The target is a DUF6894 domain-containing protein from Mesorhizobium.

Target sequence: MARFFFDLTDNGTSFPDTEGTDLPSLEAAEDEAARALLEIARDNMPDGAYRQVVLHVHDGTSAPVFVVKVTFELMRNGSLPARSV

Starting antibody Fv, its heavy (HC) and light (LC) chains each numbered sequentially: VH: EVQLVESGGGLVQPGGSLRLSCAASGFTIKYHYMNWVRQAPGKGLEWVGEIQNINDGSTTHYAESVKGRFTISRDDSKNSLYLQMNSLKTEDTAVYYCARLPGGPYESALHGRRPGPWGQGTTVTVSS VL: DIVMTQTPLSLSVTPGQPASISCKSSQSVVYKGGRTYLNWVLQKPGQSPQRLIYEASNRSSGVPDRFSGSGSGTDFTLKISRVEAEDVGVYYCMQTFSGPTFGQGTKLEIK

Co-folded model of the target and the binder:
């Protein structure tokens, strides 16, 4: 068992995890982070033309162990890159 | 260790006022939805109201039975939750719990895995 | 307000036998992404409430595997596969979709 902290940012809005969660392994923490991130994105997207949700997972030290992110971007014809063709 | 401790209960006459306090430890209260829940003698649990986390604007909501009479507030410097109860009625007689309950998609996704906490409760008796 | 209706309101169970509690909500407690805002809470005699089940079917940490939750939409069930003496208390379903509300409670007793 190790304790992992799941700090969330949503378009720059911070939701720090000051409590942490005990999980049996790094793989369990990765699976939990991926599941939670996708649920948050599904519940709150699409909201506007751009949304980025990020989980910064750490073990209580200053450095993250891993990061998981989802980015939604609606690109309309007038905003598409000129060189994409 | 995550913990909530209520205080401030007592005996009060109808029409009176009372302020309950809830001290939190082991987590930072302003990042969570916090709730008051009450239980009248021999009865079930009844939600009283909530205060949302700071990122959702610390917005308050109340059960219809207490709306306009009760006010929830939070003091982030003391990591504490409060319930101001005015115009008390005999029907408000109950044990009052503070509790961290899941709320909103963001909090539910991460904090739904975590039990409670619930406080041990403080008793309010409204009687002539 | 979402009204939560529990049945039965009282159960008397022989130790080792199963128990089942139903909870119906007056409207769906499932969010657009499929997340179910349904919890089961136990209040043992003389104690504060404690959460058993979150998101309809997930056991909270430390909850024995004889407890299981199921259901979706408006219809939910808590099952105890083999009731033990320590399981006595009052069981509440609670929705947290829109301003938390509780069922009436189901008192579980050993006979």
């Amino acid at each position: 068992m190790a304790r992992f902290f799941f700090d969330l940012t949503d378009n720059g809005t911070s939701f720090p995890d000051t409590e942490g969660t005990d999980l049996p392994s790094l793989e369990a923490a990765e699976d939990e982070a991926a599941r939670a991130l996708l649920e948050i994105a599904r519940d709150n997207m699409p909201d506007g033309a751009y949304r980025q949700v990020v989980l910064h997972v750490h073990d209580g030290t200053s450095a993250p162990v891993f990061v998981v992110k989802v980015t939604f971007e609606l690109m309309r014809n007038g905003s598409l890159p000129a060189r994409s063709v | 260790e995550v913990q909530l401790v209520e205080s401030g209960g007592g005996l009060v006459q109808p029409g009176g006022s009372l302020r309950l306090s809830c001290a939190a430890s082991g987590f930072t209260i302003k990042y969570h939805y916090m709730n008051w829940v009450r239980q009248a003698p021999g009865k079930g649990l009844e939600w009283v109201g909530e205060i949302q986390n700071i990122n959702d604007g610390s917005t308050t909501h109340y059960a219809e039975s207490v709306k306009g009479r009760f006010t929830i507030s939070r003091d982030d410097s003391k990591n504490s939750l409060y319930l101001q109860m005015n115009s008390l009625k005999t029907e408000d007689t109950a044990v009052y719990y503070c509790a961290r309950l899941p709320g909103g998609p963001y909090e539910s996704a991460l904090h739904g895995r975590r039990p409670g906490p619930w406080g041990q409760g403080t008793t309010v008796t409204v009687s002539s | 307000d979402i009204v939560m209706t529990q049945t039965p309101l009282s159960l008397s169970v022989t130790p080792g036998q199963p128990a089942s509690i139903s909870c119906k909500s007056s409207q769906s407690v499932v969010y657009k992404g499929g997340r179910t805002y349904l919890n089961w809470v136990l209040q043992k005699p003389g104690q504060s409430p404690q959460r058993l089940i979150y998101e309809a079917s997930n056991r909270s940490s430390g909850v024995p595997d004889r407890f299981s939750g199921s259901g979706s939409g408006t219809d939910f069930t808590l099952k105890i596969s083999r009731v033990e003496a320590e399981d006595v208390g009052v069981y509440y379903c609670m929705q947290t979709f829109s301003g938390p509300t509780f069922g009436q409670g189901t008192k579980l007793e050993i006979k």

All structures and binding effects here are computed estimates that only experiments could confirm.

## HC H32Y

HC H32, in CDR-H1, has no lasting contact with the target. Will the target be bound less tightly after H32Y?

Yes, less tightly, the prediction says. The tyrosine only grazes target D17 and E19, while HC R114 loses its salt bridge to D17 and HC Y106 and R113 lose some packing. The larger ring may unsettle CDR-H3.

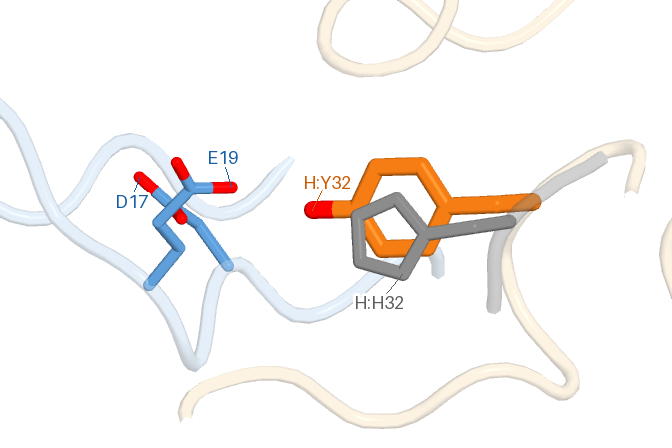
HC H32Y by target D17 and E19, with the old side chain gray, the new one orange and target residues blue. Here and below, any dashes link polar atoms that lie close in one sampled model; the description keeps to bonds found in a majority of the models.

## HC H111Y

HC H111, in CDR-H3, has no regular partner on the target. True or false: H111Y makes the antibody a weaker binder.

False; predicted binding barely shifts, and histidine stays. Tyrosine rests against target D17, but HC N55 and R114 shed contacts, perhaps cancelling the benefit.

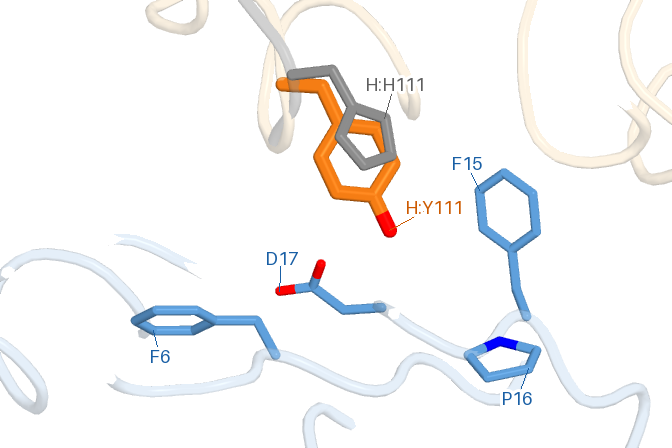
HC H111Y by target F6, F15, P16 and D17.

## HC L110G

HC L110, in CDR-H3, nestles against target L8 and L55. If you tried L110G, what would you anticipate for binding?

A decline is predicted, and the variant cannot be reliably placed on the target. Glycine presumably leaves those hydrophobic strand residues uncovered and loosens the loop.

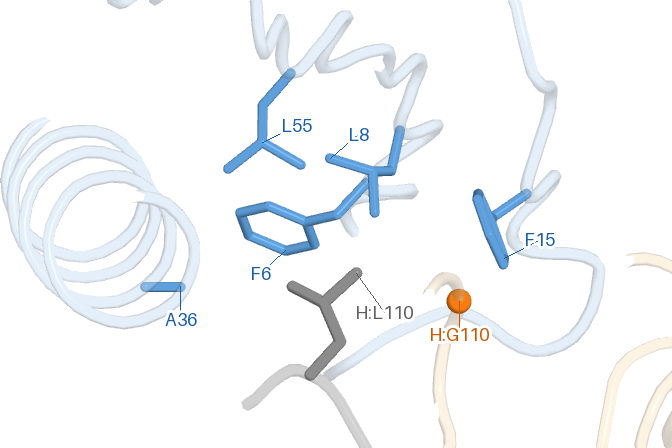
HC L110G, overlaid on the template's pose, by target F6, L8 and L55.

## HC G116D

HC G116, also in CDR-H3, makes no sustained target contact. Should G116D be considered a gain-of-binding variant?

Yes, it gains predicted binding and becomes the template, the design on which further changes are made. Aspartate finds no steady partner either, so contacts do not explain the gain. Replacing a flexible glycine might steady the loop.

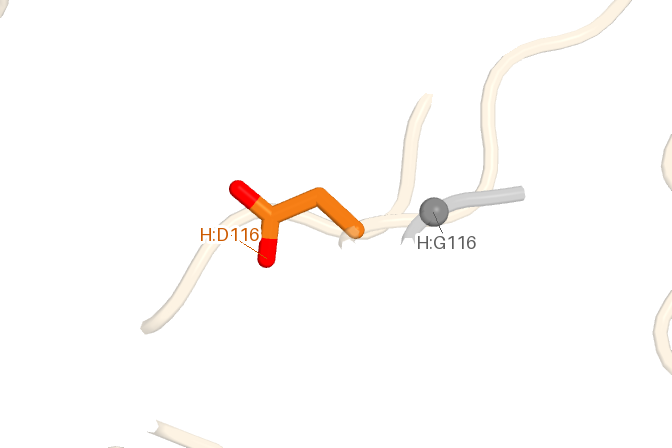
HC G116D, with no target residue near enough to draw.

## LC R35I

LC R35, in CDR-L1, forms salt bridges with target E39 and D43 but lies near the positive target R42. With R35I, is binding tightened or loosened?

Seemingly neither, as modelled, so the template stands. Isoleucine leans on E39 and D43, and HC A109 and L110 add contacts with the same helix. Packing and relief from repulsion may offset the lost bridges.

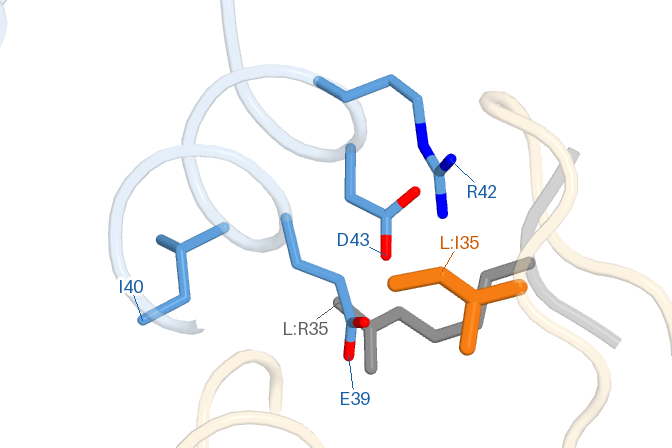
LC R35I by target E39, I40, R42 and D43.

## HC R113Q/R114L

In CDR-H3, HC R113 brushes target E32, while HC R114 forms salt bridges with target D17 and E19 and a hydrogen bond to T21. If the binder carried R113Q/R114L, would binding get stronger?

No, it is predicted to weaken greatly, and no dependable pose emerges. Removing positive charge opposite an acidic patch is the likely cause. HC R114 has more to lose, but the pair cannot be separated.

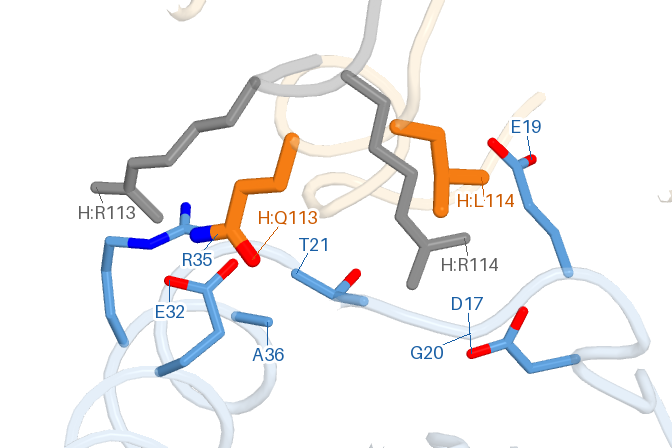
HC R113Q/R114L, overlaid on the template's pose, by target D17, E19, T21 and E32.

## HC Y31Q

HC Y31, in CDR-H1, lies against target P16. Will the target be bound less tightly after Y31Q?

Yes, looser binding is expected. Glutamine still reaches P16, but a flat aromatic face probably suits the proline ring better than a flexible, polar chain does.

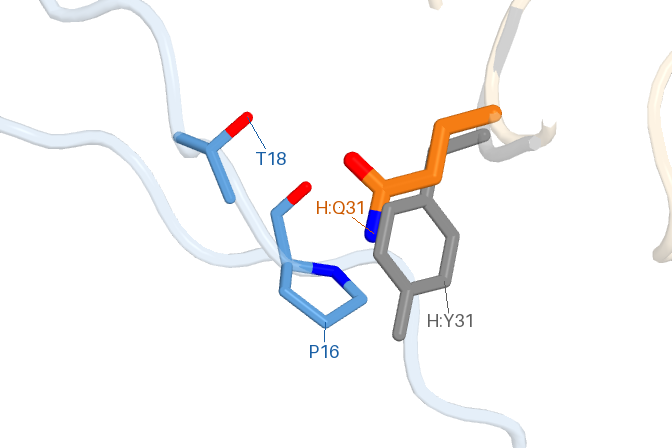
HC Y31Q by target P16 and T18.

## HC R100K

HC R100, in CDR-H3, forms a salt bridge with target E19. True or false: R100K makes the antibody a weaker binder.

True, its computed binding weakens. Lysine keeps the bridge, so charge alone seems insufficient. Arginine's longer reach and flat guanidinium group may fit the carboxylate better.

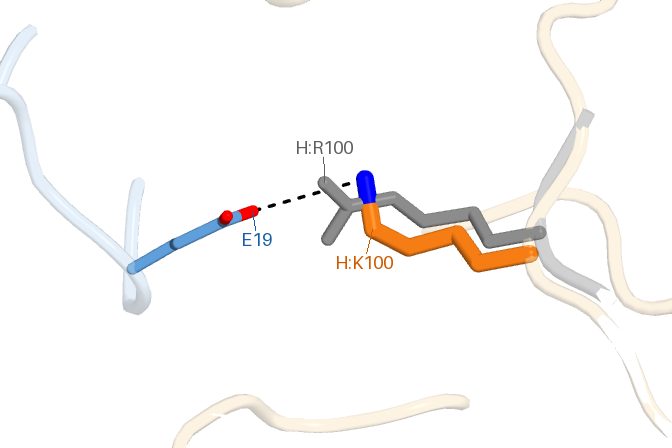
HC R100K by target E19.

## HC T28D

HC T28, in CDR-H1, sits against target T18, hydrogen bonding through both backbone and side chain. If you tried T28D, what would you anticipate?

Essentially no change in predicted binding, so threonine stays. Aspartate retains the packing and backbone bond, suggesting that the side-chain bond is dispensable.

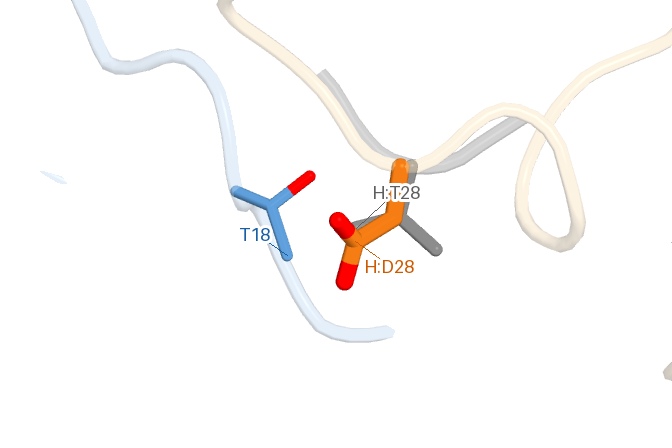
HC T28D by target T18.

## HC R100N/LC Y31R

HC R100 pairs with target E19, and LC Y31, in CDR-L1, skims target D43. Should HC R100N/LC Y31R be considered a gain-of-binding variant?

No, predicted binding falls sharply, and the binder's placement becomes uncertain. Neutral asparagine cannot form the salt bridge, a plausible cause given that even lysine falls short there, though the LC change may contribute.

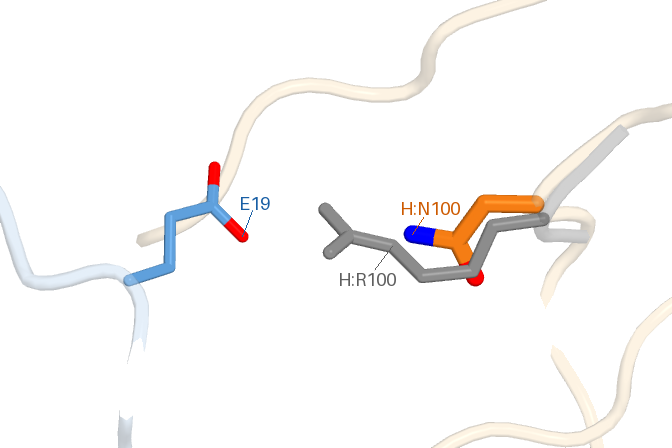
HC R100N, overlaid on the template's pose, by target E19.

## HC H111Y with D116 present

In the current template, HC H111 lightly touches target D17 and E19. With H111Y, is binding now tightened or loosened?

Neither, by the look of the prediction, and histidine is retained. Tyrosine merely grazes target P16 and D17, apparently trading one marginal contact for another.

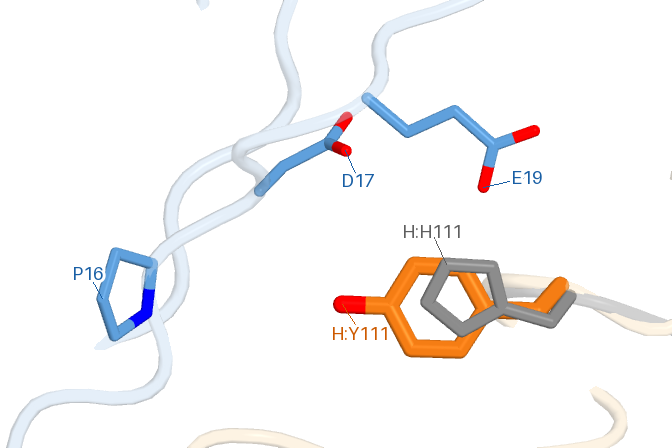
HC H111Y by target P16, D17 and E19.

## HC Y31D/N55H

HC Y31 covers target P16, while HC N55, in CDR-H2, touches target F15 and hydrogen bonds to the S14 backbone. If the binder carried Y31D/N55H, would binding get stronger?

No, it is expected to weaken instead. Histidine preserves the asparagine's contacts and adds target T13, but aspartate hardly reaches P16, and HC Y106 lets go of target D10 and I40. Losing the aromatic ring may matter, as with Y31Q, although neither change is tested alone.

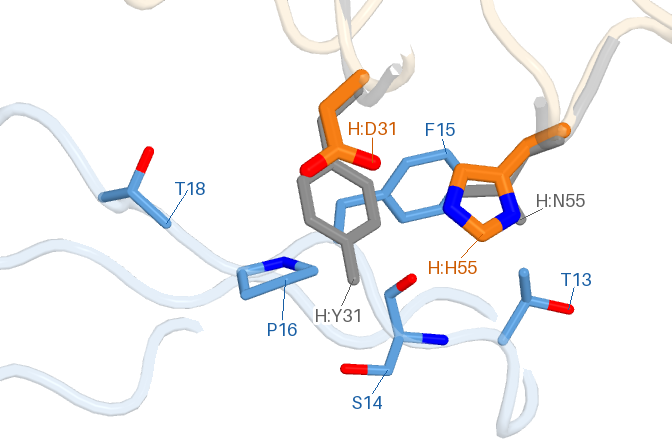
HC Y31D/N55H by target T13, S14, F15 and P16.

## HC P105T/L110F

In CDR-H3, HC P105 rests on target D43 and N44, and HC L110 on target L8. Will the target be bound less tightly after P105T/L110F?

No, more tightly in the prediction, and both changes join the template. Threonine keeps proline's contacts and adds a hydrogen bond to N44, while phenylalanine settles against target F6 and A36. HC Y106 exchanges target D10 and I40 for a hydrogen bond to the F6 backbone. Fuller hydrophobic packing could explain the gain, but neither change can be credited separately.

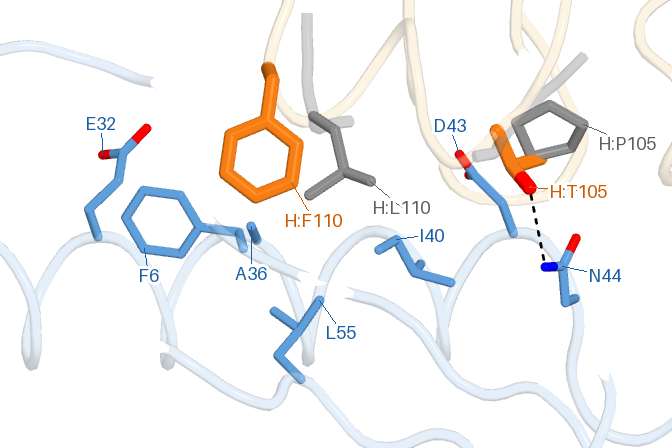
HC P105T/L110F by target F6, A36, D43 and N44.

## LC S60D

LC S60, in CDR-L2, has no persistent target contact. True or false: S60D makes the antibody a weaker binder.

False, it is modelled as a stronger binder and becomes the template. Aspartate does not engage the target either, so the contacts leave this gain unexplained.

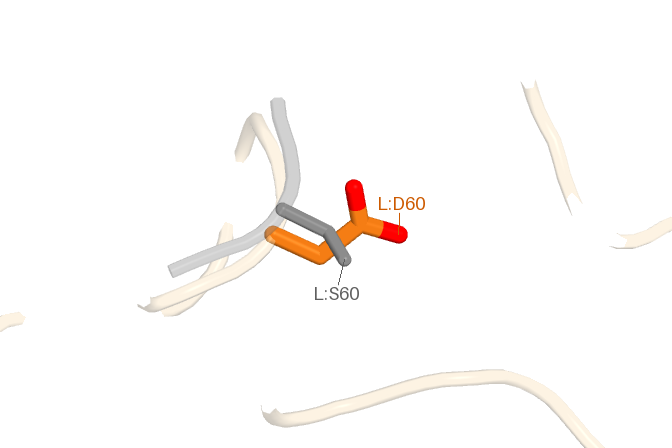
LC S60D, with no target residue near enough to draw.

## HC N55T

HC N55 still touches target F15 and hydrogen bonds to the S14 backbone. If you tried N55T, what would you anticipate?

Essentially no change in computed binding, and asparagine stays. Threonine only brushes target T13, S14 and F15, which suggests that the hydrogen bond contributes little.

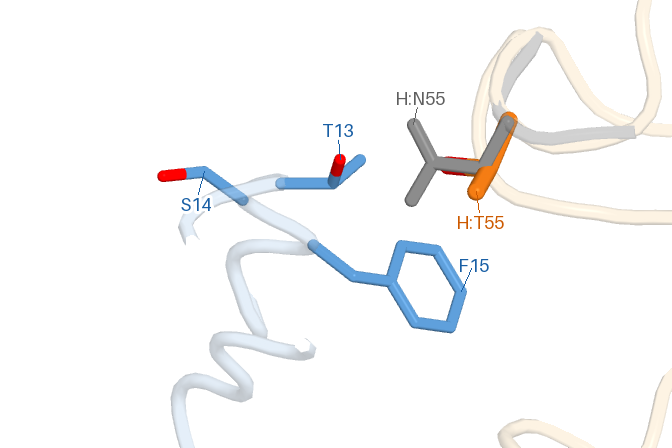
HC N55T by target T13, S14 and F15.

## HC T28P/T105V

HC T28 hydrogen bonds to target T18, and HC T105 to target N44. Should T28P/T105V be considered a gain-of-binding variant?

No, the predicted effect is neutral, and the template is unchanged. Those bonds disappear, as does the salt bridge from HC R114 to target E19. Proline still meets T18, however, and valine adds target I40 to D43 and N44, so nonpolar packing may compensate.

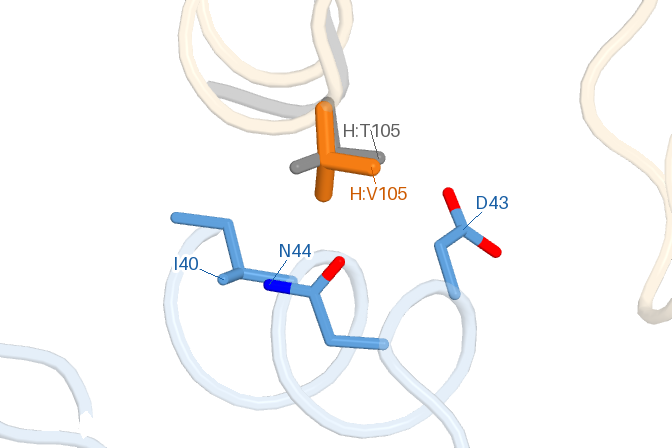
HC T105V by target I40, D43 and N44.

## HC F27H

HC F27, in CDR-H1, lies against target E19. With F27H, is binding tightened or loosened?

Seemingly neither, as computed, so phenylalanine stays. Histidine scarcely touches target T18 and E19, but new packing of HC Y31 on T18 and HC N53 on target F15 may make up the difference.

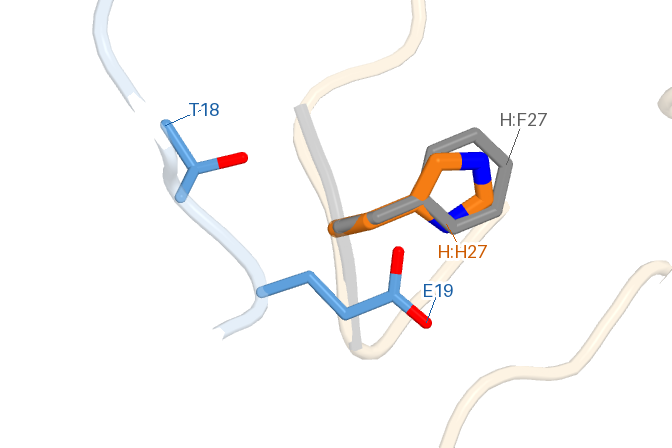
HC F27H by target T18 and E19.

## What the predictions favor

The best design carries HC P105T/L110F/G116D and LC S60D. It is predicted to bind far better than the starting antibody, with moderate confidence in the modelled interface.

Its sequence: VH: EVQLVESGGGLVQPGGSLRLSCAASGFTIKYHYMNWVRQAPGKGLEWVGEIQNINDGSTTHYAESVKGRFTISRDDSKNSLYLQMNSLKTEDTAVYYCARLPGGTYESAFHGRRPDPWGQGTTVTVSS VL: DIVMTQTPLSLSVTPGQPASISCKSSQSVVYKGGRTYLNWVLQKPGQSPQRLIYEASNRDSGVPDRFSGSGSGTDFTLKISRVEAEDVGVYYCMQTFSGPTFGQGTKLEIK

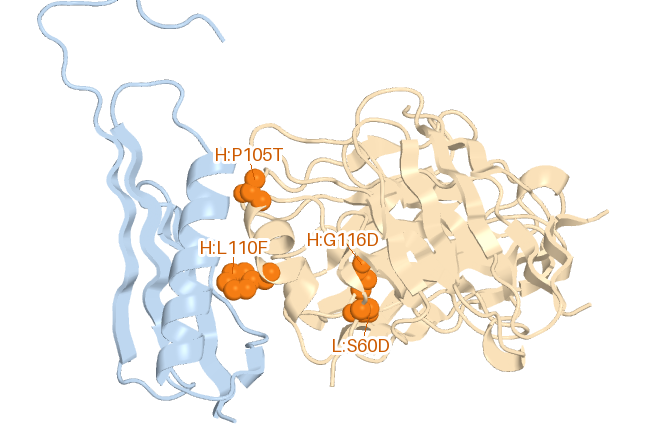
The whole final complex, with the target pale blue, the binder pale orange and side chains that differ from the start as orange spheres.

The predictions favor arginines at HC 100 and 114, facing the target's acidic loop at D17 and E19, with HC R113 near target E32. They also favor an aromatic ring at HC 31 over target P16, and a large hydrophobic side chain at HC 110, which joins HC Y106 in covering the patch around target F6, L8 and A36. Phenylalanine at HC 110 does well paired with threonine at HC 105. Aspartates at HC 116 and LC 60 help without steady target contact.

HC 27, 28, 55 and 111 and LC 35 appear more forgiving. The changes to avoid are replacing the CDR-H3 arginines (even with lysine at HC 100), removing the ring at HC 31, stripping the side chain from HC 110 and putting tyrosine at HC 32.